The target is a gammaproteobacterial glutathione S-transferase: MKLYYANSVCSLAVRIILHELSISCEYEAVNLKTKQTETGTDYLKVNPKGSVPALVLNNSEVLTENAVILQYLADINYAVELLPPVGEISRYRTLEWLNFVSTDLHRYCAPLFWSKFSDETKNTVFTPILKKKLLVVDTHLQDNKFLMGNRFTLGDGYLFVILIWLAKLKVDMNEWPNLSRYFSDMKQCKSVQKALEEEGLTNL

The starting binder is a nanobody, numbered sequentially along its chain: QVQLQESGGGLVQAGGSLRLSCAASGNTSSINRTGWYRQAPGKEREFVAGIYRDRTYYADSVKGRFTISRDNAKNTVYLQMNSLKPEDTAVYYCAATIRGESGPYWGQGTQVTVSS

Folding the sequences together gives this model.
Amino acid sequence: MKLYYANSVCSLAVRIILHELSISCEYEAVNLKTKQTETGTDYLKVNPKGSVPALVLNNSEVLTENAVILQYLADINYAVELLPPVGEISRYRTLEWLNFVSTDLHRYCAPLFWSKFSDETKNTVFTPILKKKLLVVDTHLQDNKFLMGNRFTLGDGYLFVILIWLAKLKVDMNEWPNLSRYFSDMKQCKSVQKALEEEGLTNL
Amino acid sequence: QVQLQESGGGLVQAGGSLRLSCAASGNTSSINRTGWYRQAPGKEREFVAGIYRDRTYYADSVKGRFTISRDNAKNTVYLQMNSLKPEDTAVYYCAATIRGESGPYWGQGTQVTVSS
């Protein structure tokens, strides 16, 4: 398998889960501005949507969408600790968190990096909504070590990437003490440490 | 490369017990997940129990009745099945994953039949 990624974007969640699964994968970086891969390939021929991640399977099929790739990897490896079995409610509770992270948190956080939006738009539209969503997570983590209780699951891999983005944006984590504790705990996970080392993110 | 061999299946009356064994051979030092799955006639293969990093996991349908355990010296994983019901009738498969590889190795399966 080969993962097309970019440094410190949502594809980092796939890298974390690959290490959690202890499976080997090839990695190829994509310049998201030029849409060229590190080997000089036109990335739009790999994924016409132009985003990362994209996972090239052993049969040469290309799977896209970060949350879908995470589910696929857990299911084909029978990793019931990361994603519970089909038909059990705990599977859908795991997917509920994963979907919340991938939509509500990602979509209100990512625009804060975009130069096309004015500071006024960021501060009056995106940031207030993002902070309300972060409060939901912080409140939940008061009584839970991870999103699904005491166990690391797919949603945690993606949530951690969002927290890296908050750190890059210099968001004051003192407003969310449980998220701050959670971020520190996640940095102690071996799979997370390996993923951070591979992307040069060890100074967080 | 890992080979898995199940044993201990058979016919048992409802309320009875069986113990399944899964013996692993080959590259056993690289095994990271082991578990039991079952497939009843006309149904999809479903998860029963698993071990990962010294933690055990159970399907809701078997919690409190089944116990998974491991003997590392024998490279063997066990499934103790108590309070068996006719609904537990299936072929039981052992599965194991290997570090660095995606997807599991499967045993050939062992039949468990629970009579009413």
């Amino acid at each position: 398998m080969k993962l097309y990624y970019a440094n410190s974007v949502c594809s980092l969640a796939v890298r974390i889960i690959l290490h959690e699964l202890s499976i080997s994968c090839e990695y190829e970086a994509v310049n998201l501005k030029t849409k060229q891969t590190e080997t000089g390939t036109d990335y739009l021929k790999v994924n016409p949507k132009g985003s990362v991640p994209a996972l090239v399977l052993n049969n040469s099929e290309v799977l896209t969408e970060n949350a879908v790739i995470l589910q696929y990897l857990a299911d084909i490896n029978y990793a019931v600790e990361l994603l519970p079995p089909v038909g059990e409610i705990s599977r859908y509770r795991t997917l509920e968190w994963l979907n919340f992270v991938s939509t509500d948190l990602h979509r209100y956080c990512a625009p804060l990096f975009w130069s096309k939006f004015s500071d006024e738009t960021k501060n009056t539209v995106f940031t207030p909504i993002l902070k309300k969503k972060l409060l939901v997570v912080d409140t939940h983590l008061q009584d839970n070590k991870f999103l699904m209780g005491n166990r690391f699951t797919l949603g945690d891999g993606y949530l951690f990437v969002i927290l890296i983005w908050l750190a890059k944006l210099k968001v004051d984590m003192n407003e969310w003490p449980n998220l701050s504790r959670y971020f520190s705990d996640m940095k102690q996970c071996k799979s997370v440490q390996k993923a951070l080392e591979e992307e040069g993110l060890t100074n967080l | 490369q890992v080979q898995l061999q199940e044993s201990g299946g058979g016919l048992v009356q409802a309320g009875g017990s069986l113990r399944l064994s899964c013996a692993a051979s080959g590259n056993t030092s690289s095994i990271n997940r082991t578990g039991w799955y079952r497939q009843a006639p006309g149904k999809e293969r479903e998860f029963v129990a698993g071990i990962y990093r010294d933690r055990t996991y159970y399907a809701d349908s078997v919690k409190g009745r089944f116990t998974i355990s491991r003997d590392n010296a024998k490279n063997t994983v066990y499934l103790q099945m108590n309070s068996l019901k006719p609904e537990d009738t299936a072929v039981y498969y052992c599965a194991a994953t290997i570090r660095g590889e995606s997807g599991p190795y499967w045993g050939q399966g062992t039949q468990v039949t629970v009579s009413s």

The site comprises the target's helical Glu20, Leu21, Ile76 and Asn77, with loop residues including Ser22 to Ser24, Tyr78 to Glu81, Pro85, Glu88 and Arg151. All structures and binding changes described here are computed, not observed. Each variant is built on, and compared with, the best design so far, the incumbent.

## Variant 1: position 32

The substitution p.Asn32Leu alters a CDR1 residue that grazes target Leu21 and Ser22. For this binder, it is predicted to be binding-neutral and is not kept. Leucine remains equally peripheral, which probably explains why the change in polarity matters little.

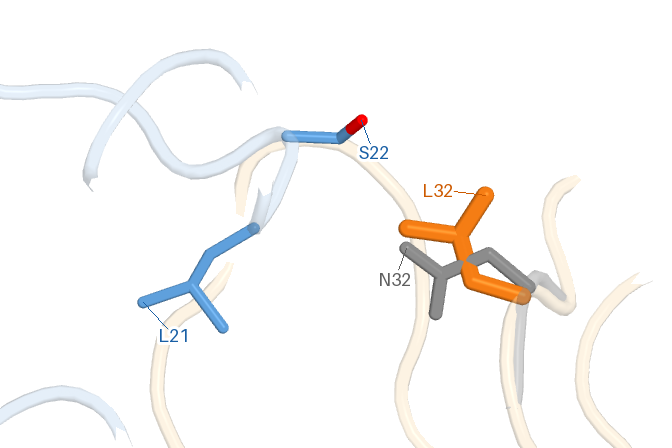
The p.Asn32Leu site with target Leu21 and Ser22 (old side chain gray, new orange, target residues blue). Each close-up shows one of several predicted models, with close polar atoms joined by dashes; the text follows the consensus of the predictions, so the two can differ.

## Variant 2: position 104

In CDR3, p.Pro104Ala replaces a proline resting against target Tyr78. The variant behaves in the model as a greatly improved binder and becomes the incumbent. Alanine keeps the same contact, so the gain may come from freeing the backbone of proline's ring constraint.

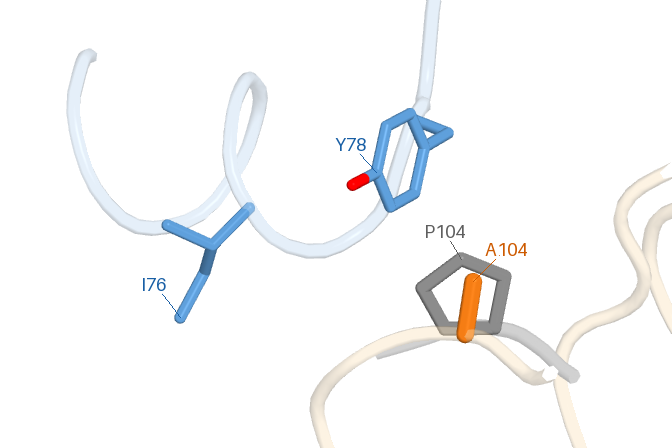
The p.Pro104Ala site with target Ile76 and Tyr78.

## Variant 3: position 100

The substitution p.Gly100Ser affects a CDR3 glycine whose main chain hydrogen-bonds to that of target Ser22 and Ser24. As I read the prediction, it is a loss for binding. Only the Ser22 bond survives, suggesting that the full pairing needs glycine's flexibility or small size.

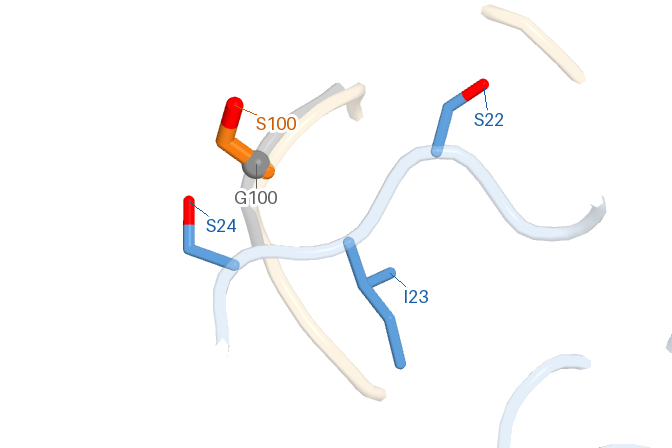
The p.Gly100Ser site with target Ser22, Ile23 and Ser24.

## Variant 4: positions 52, 57 and 104

Here p.Tyr52Phe, p.Tyr57Leu and p.Ala104Ser are combined. In CDR2, Tyr52 bonds to the target's Glu20 backbone and lies against its Glu81, while Tyr57 covers target Val80, Glu81 and Arg151. Ala104 meets target Tyr78.

The binder bearing them is predicted to underperform the incumbent by far. The new residues keep their packing partners, but phenylalanine lacks the hydroxyl for the Glu20 bond. Binder Arg33 shifts from target Ala79 toward Glu20 and Leu21, and binder Asp60 loses its backbone bond to target Glu88. No single substitution can be blamed.

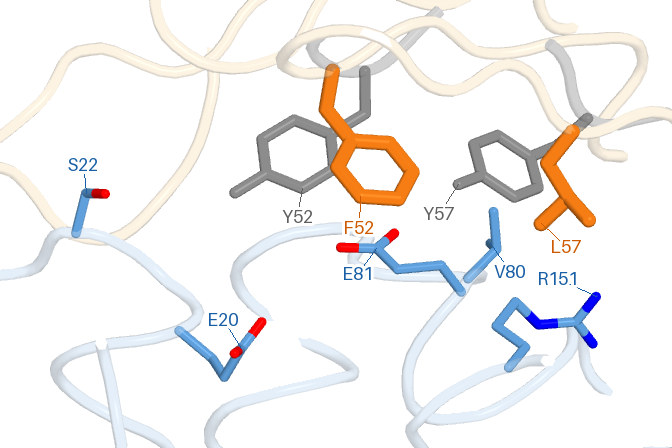
The p.Tyr57Leu and p.Tyr52Phe sites with target Glu20, Val80, Glu81 and Arg151.

## Variant 5: positions 32, 59 and 102

This variant joins p.Asn32Ile, p.Ala59Met and p.Ser102Gly. Asn32 skims target Leu21 and Ser22, Ala59 skims target Glu88, and Ser102 hydrogen-bonds to target Asn77. For binding, the set is predicted to be detrimental.

Positions 32 and 59 stay marginal, whereas Gly102 gives up the Asn77 bond. Binder Gly100 also loses its bond to target Ser24, although binder Thr97 gains packing on target Tyr78. A loosened CDR3 is a plausible cause.

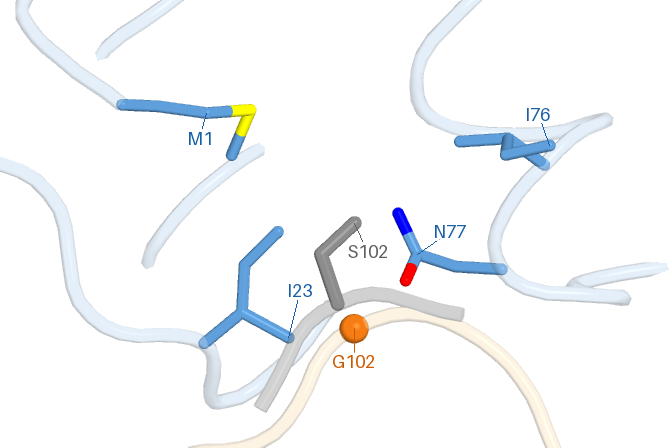
The p.Ser102Gly site with target Met1, Ile23, Ile76 and Asn77.

## Variant 6: position 59

The substitution p.Ala59Glu changes a CDR2 residue in slight contact with target Glu88. For this binder, it is expected to hinder binding severely. The new carboxylate sits near Glu88, and binder Asp60 loses its backbone bond to that residue, consistent with repulsion in an already acidic region.

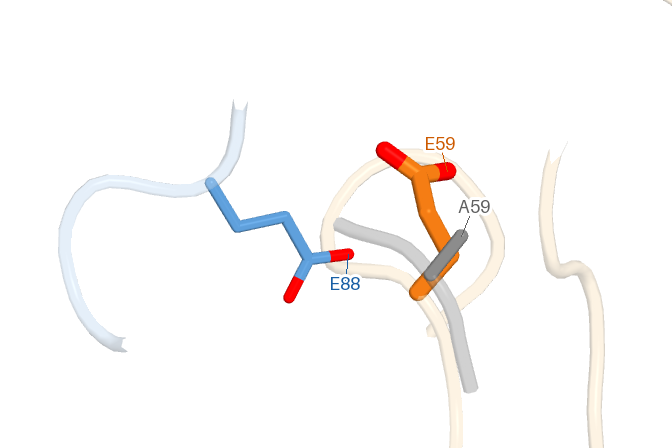
The p.Ala59Glu site with target Glu88.

## Variant 7: position 57

With p.Tyr57Arg, the ring covering target Val80, Glu81 and Arg151 is replaced. The variant is modelled as a badly compromised binder. No reliable binding pose emerges, but losing a flat packing surface and placing positive charge near Arg151 could both contribute.

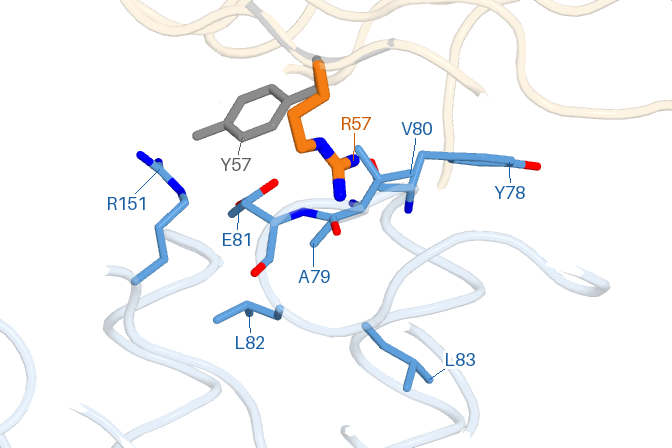
The p.Tyr57Arg variant laid onto the earlier design's pose, with target Val80, Glu81 and Arg151.

## Variant 8: position 53

The substitution p.Arg53Asp reverses a CDR2 charge. Arg53 forms a salt bridge with target Glu20 in the starting design but has no stable contact in the incumbent. To my eye, the prediction shows a gain for binding, and this variant becomes the incumbent. Aspartate has no stable partner either, so its contacts leave the gain unexplained.

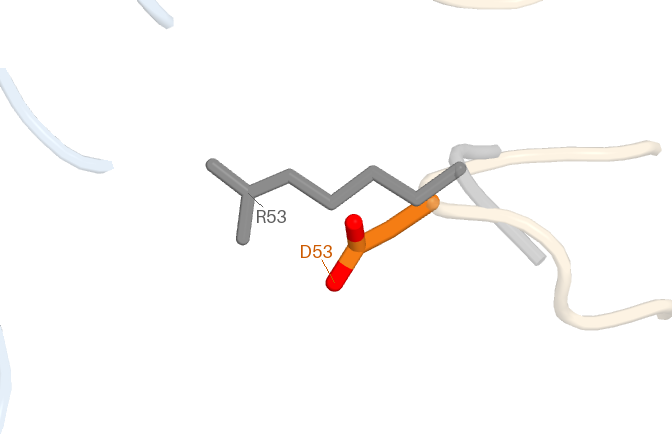
The p.Arg53Asp site, with no target residue close enough to be drawn.

## Variant 9: positions 57, 103 and 104

Next come p.Tyr57Phe, p.Gly103Glu and p.Ala104Phe. Tyr57 now hydrogen-bonds to target Arg151 in addition to its packing, the Gly103 backbone bonds to target Asn77, and Ala104 touches target Tyr78. This binder is computed to fall far short of the incumbent. Its placement is uncertain, though larger side chains at 103 and 104 might crowd CDR3.

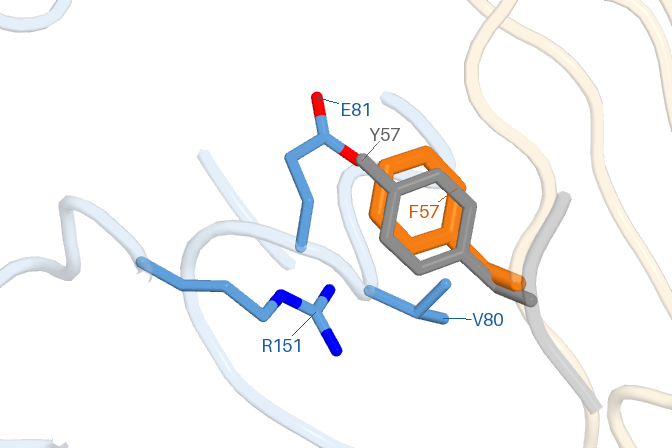
The p.Tyr57Phe site with target Val80, Glu81 and Arg151.

## Variant 10: position 52

The substitution p.Tyr52Ser shortens the residue that bonds to the target's Glu20 backbone and packs against its Glu81. For binding, it is predicted to be detrimental. Serine, apparently too short, holds neither contact, and a new bond from binder Asn32 to the target's Leu21 backbone does not compensate.

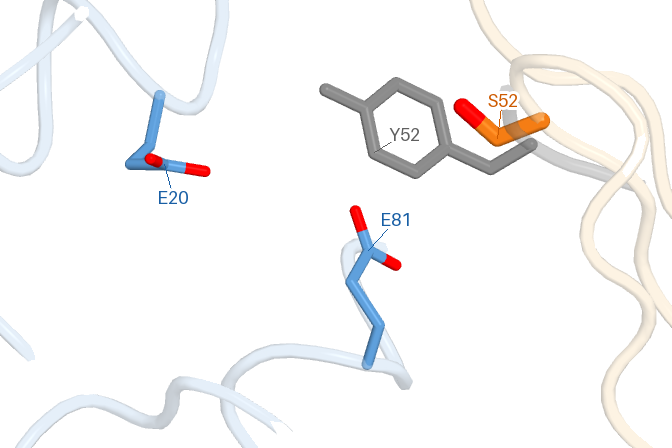
The p.Tyr52Ser site with target Glu20 and Glu81.

## Variant 11: positions 33, 97 and 99

This variant combines p.Arg33Tyr, p.Thr97Gly and p.Arg99Leu. In CDR1, Arg33 touches target Ala79 and forms a salt bridge with target Glu81. In CDR3, Thr97 brushes target Asn77 and Tyr78, and Arg99 lies against target Ser22. Together they are predicted to hinder binding greatly. No dependable pose is found, and removal of the salt bridge is a likely but unisolated cause.

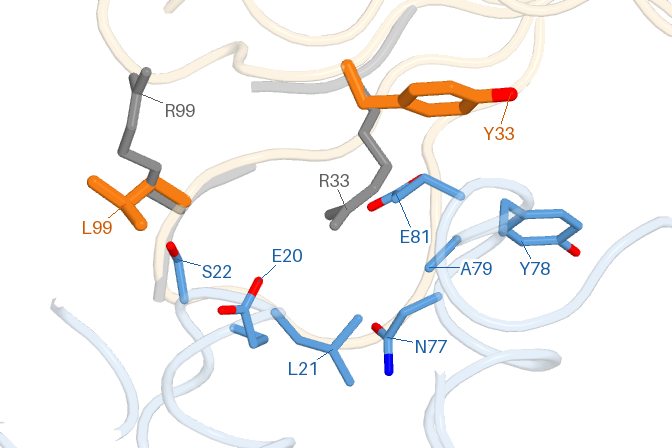
The p.Arg33Tyr and p.Arg99Leu sites laid onto the earlier design's pose, with target Ser22, Ala79 and Glu81.

## Variant 12: positions 57, 103 and 104

Here p.Tyr57Phe and p.Gly103Glu accompany p.Ala104Met, altering the residues that engage the target around Arg151, Asn77 and Tyr78, respectively. The variant behaves in the model as a severely compromised binder, again without a trustworthy pose. Flexible methionine does no evident good over phenylalanine, so either bulk at 104 or a shared substitution may be responsible.

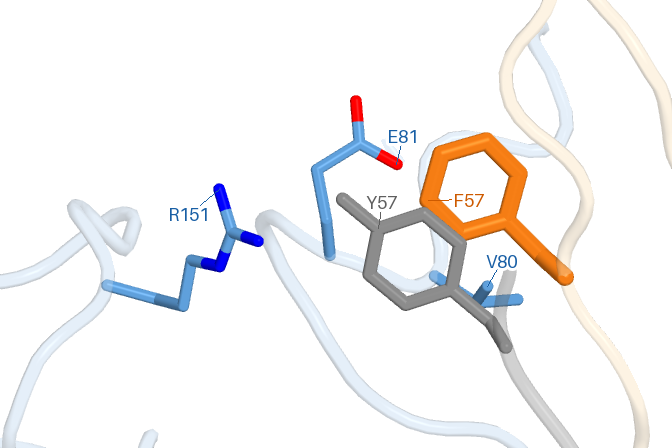
The p.Tyr57Phe site with target Val80, Glu81 and Arg151.

## Variant 13: position 103

The substitution p.Gly103Pro alters the backbone that bonds to target Asn77. I read it as a large predicted loss for binding. Proline, which is rigid and has no amide hydrogen, loses that bond and only grazes target Ile76. Binder Thr97 gains contact with Asn77, but Tyr52 loses its bond to target Glu20 and Arg55 its packing on target Arg151, suggesting a wider disturbance.

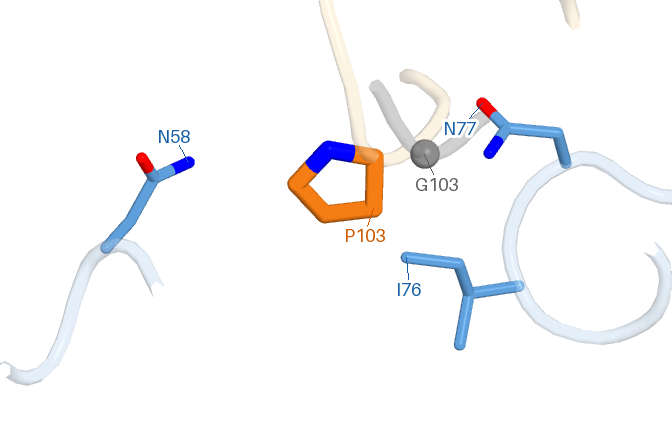
The p.Gly103Pro site with target Ile76 and Asn77.

## Variant 14: position 55

In CDR2, p.Arg55Glu replaces an arginine lying against the like-charged target Arg151. The binder bearing it is predicted to perform like the incumbent, which stays. Glutamate forms a salt bridge with Arg151, but the lost packing or the cost of desolvation may offset it.

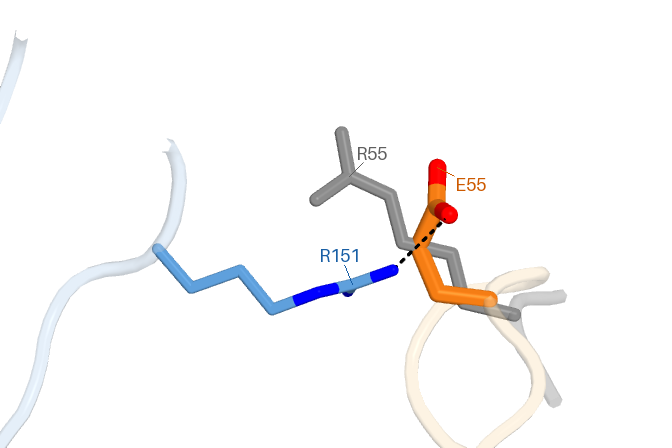
The p.Arg55Glu site with target Arg151.

## Variant 15: positions 52, 57 and 102

This variant carries p.Tyr52Lys, p.Tyr57Val and p.Ser102Ile. The original residues hydrogen-bond to target Glu20, Arg151 and Asn77, respectively, and both tyrosines pack against target Glu81. For binding, the combination is predicted to be highly detrimental.

Lys52 makes only glancing contact, Val57 no longer reaches Arg151, and Ile102 trades the Asn77 bond for packing on target Met1 and Ile76. Binder Arg55 and Asp60 also lose packing, although Asn32 gains a bond to target Leu21. The losses probably accumulate.

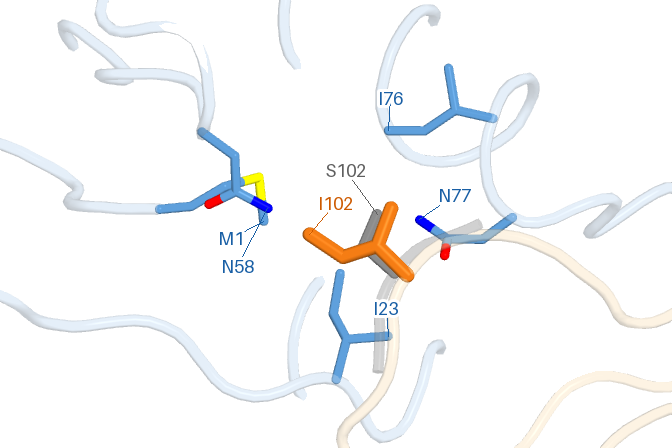
The p.Ser102Ile site with target Met1, Ile76 and Asn77.

## Variant 16: positions 32, 55 and 57

Here p.Asn32Leu, p.Arg55Glu and p.Tyr57Phe are combined. Asn32 grazes target Leu21 and Ser22, while Arg55 and Tyr57 both meet target Arg151. For this binder, the set is predicted to help binding, and all are kept.

Leu32 stays peripheral, Glu55 pairs with Arg151, and Phe57 retains tyrosine's packing without its hydrogen bond. Binder Thr97 gains packing on target Tyr78 and Gly100 a further bond to target Ser24, while Tyr52 loses its bond to target Glu20. The first two substitutions are neutral alone and the third is never isolated, so credit belongs to the combination. Phe57 is tolerated here, which points suspicion in variants 9 and 12 toward CDR3.

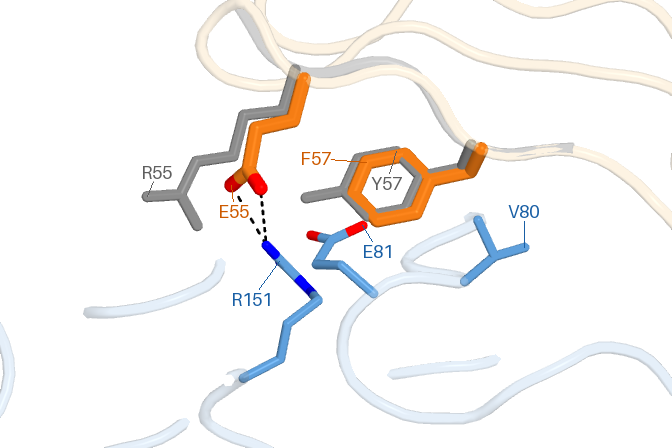
The p.Tyr57Phe and p.Arg55Glu sites with target Val80, Glu81 and Arg151.

## The resulting design

The best design carries p.Asn32Leu, p.Arg53Asp, p.Arg55Glu, p.Tyr57Phe and p.Pro104Ala. It has a confidently modelled interface and is predicted to bind far better than the start: QVQLQESGGGLVQAGGSLRLSCAASGNTSSILRTGWYRQAPGKEREFVAGIYDDETFYADSVKGRFTISRDNAKNTVYLQMNSLKPEDTAVYYCAATIRGESGAYWGQGTQVTVSS

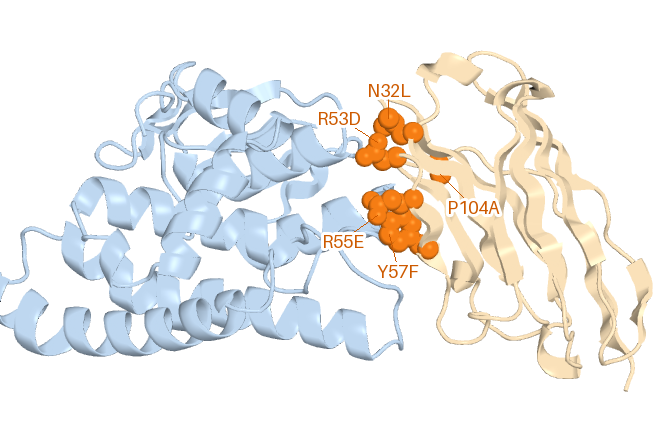
The final complex, target pale blue and binder pale orange, with side chains that differ from the start as orange spheres.

## What the target favors

The predictions favor a compact CDR3, with Gly100 pairing with target Ser22 and Ser24, Ser102 and Gly103 bonding to target Asn77, and alanine rather than proline at 104. Target Tyr78 is contacted by binder Tyr37, Thr97, Ala104 and Trp106. Framework Phe47 covers target Val80 and Pro85, and Asp60 bonds to target Glu88, though these framework residues are never varied.

Around target Val80, Glu81 and Arg151, the favored binder has aromatic rings at 52 and 57 and retains the Arg33 salt bridge. Aspartate is preferred to arginine at 53, while glutamate at 55 features in a gain only in combination.

The predictions disfavor acid at binder position 59, arginine at 57, and serine at 52 or 100. They also argue against proline at 103 and, less certainly, bulk at 102 to 104.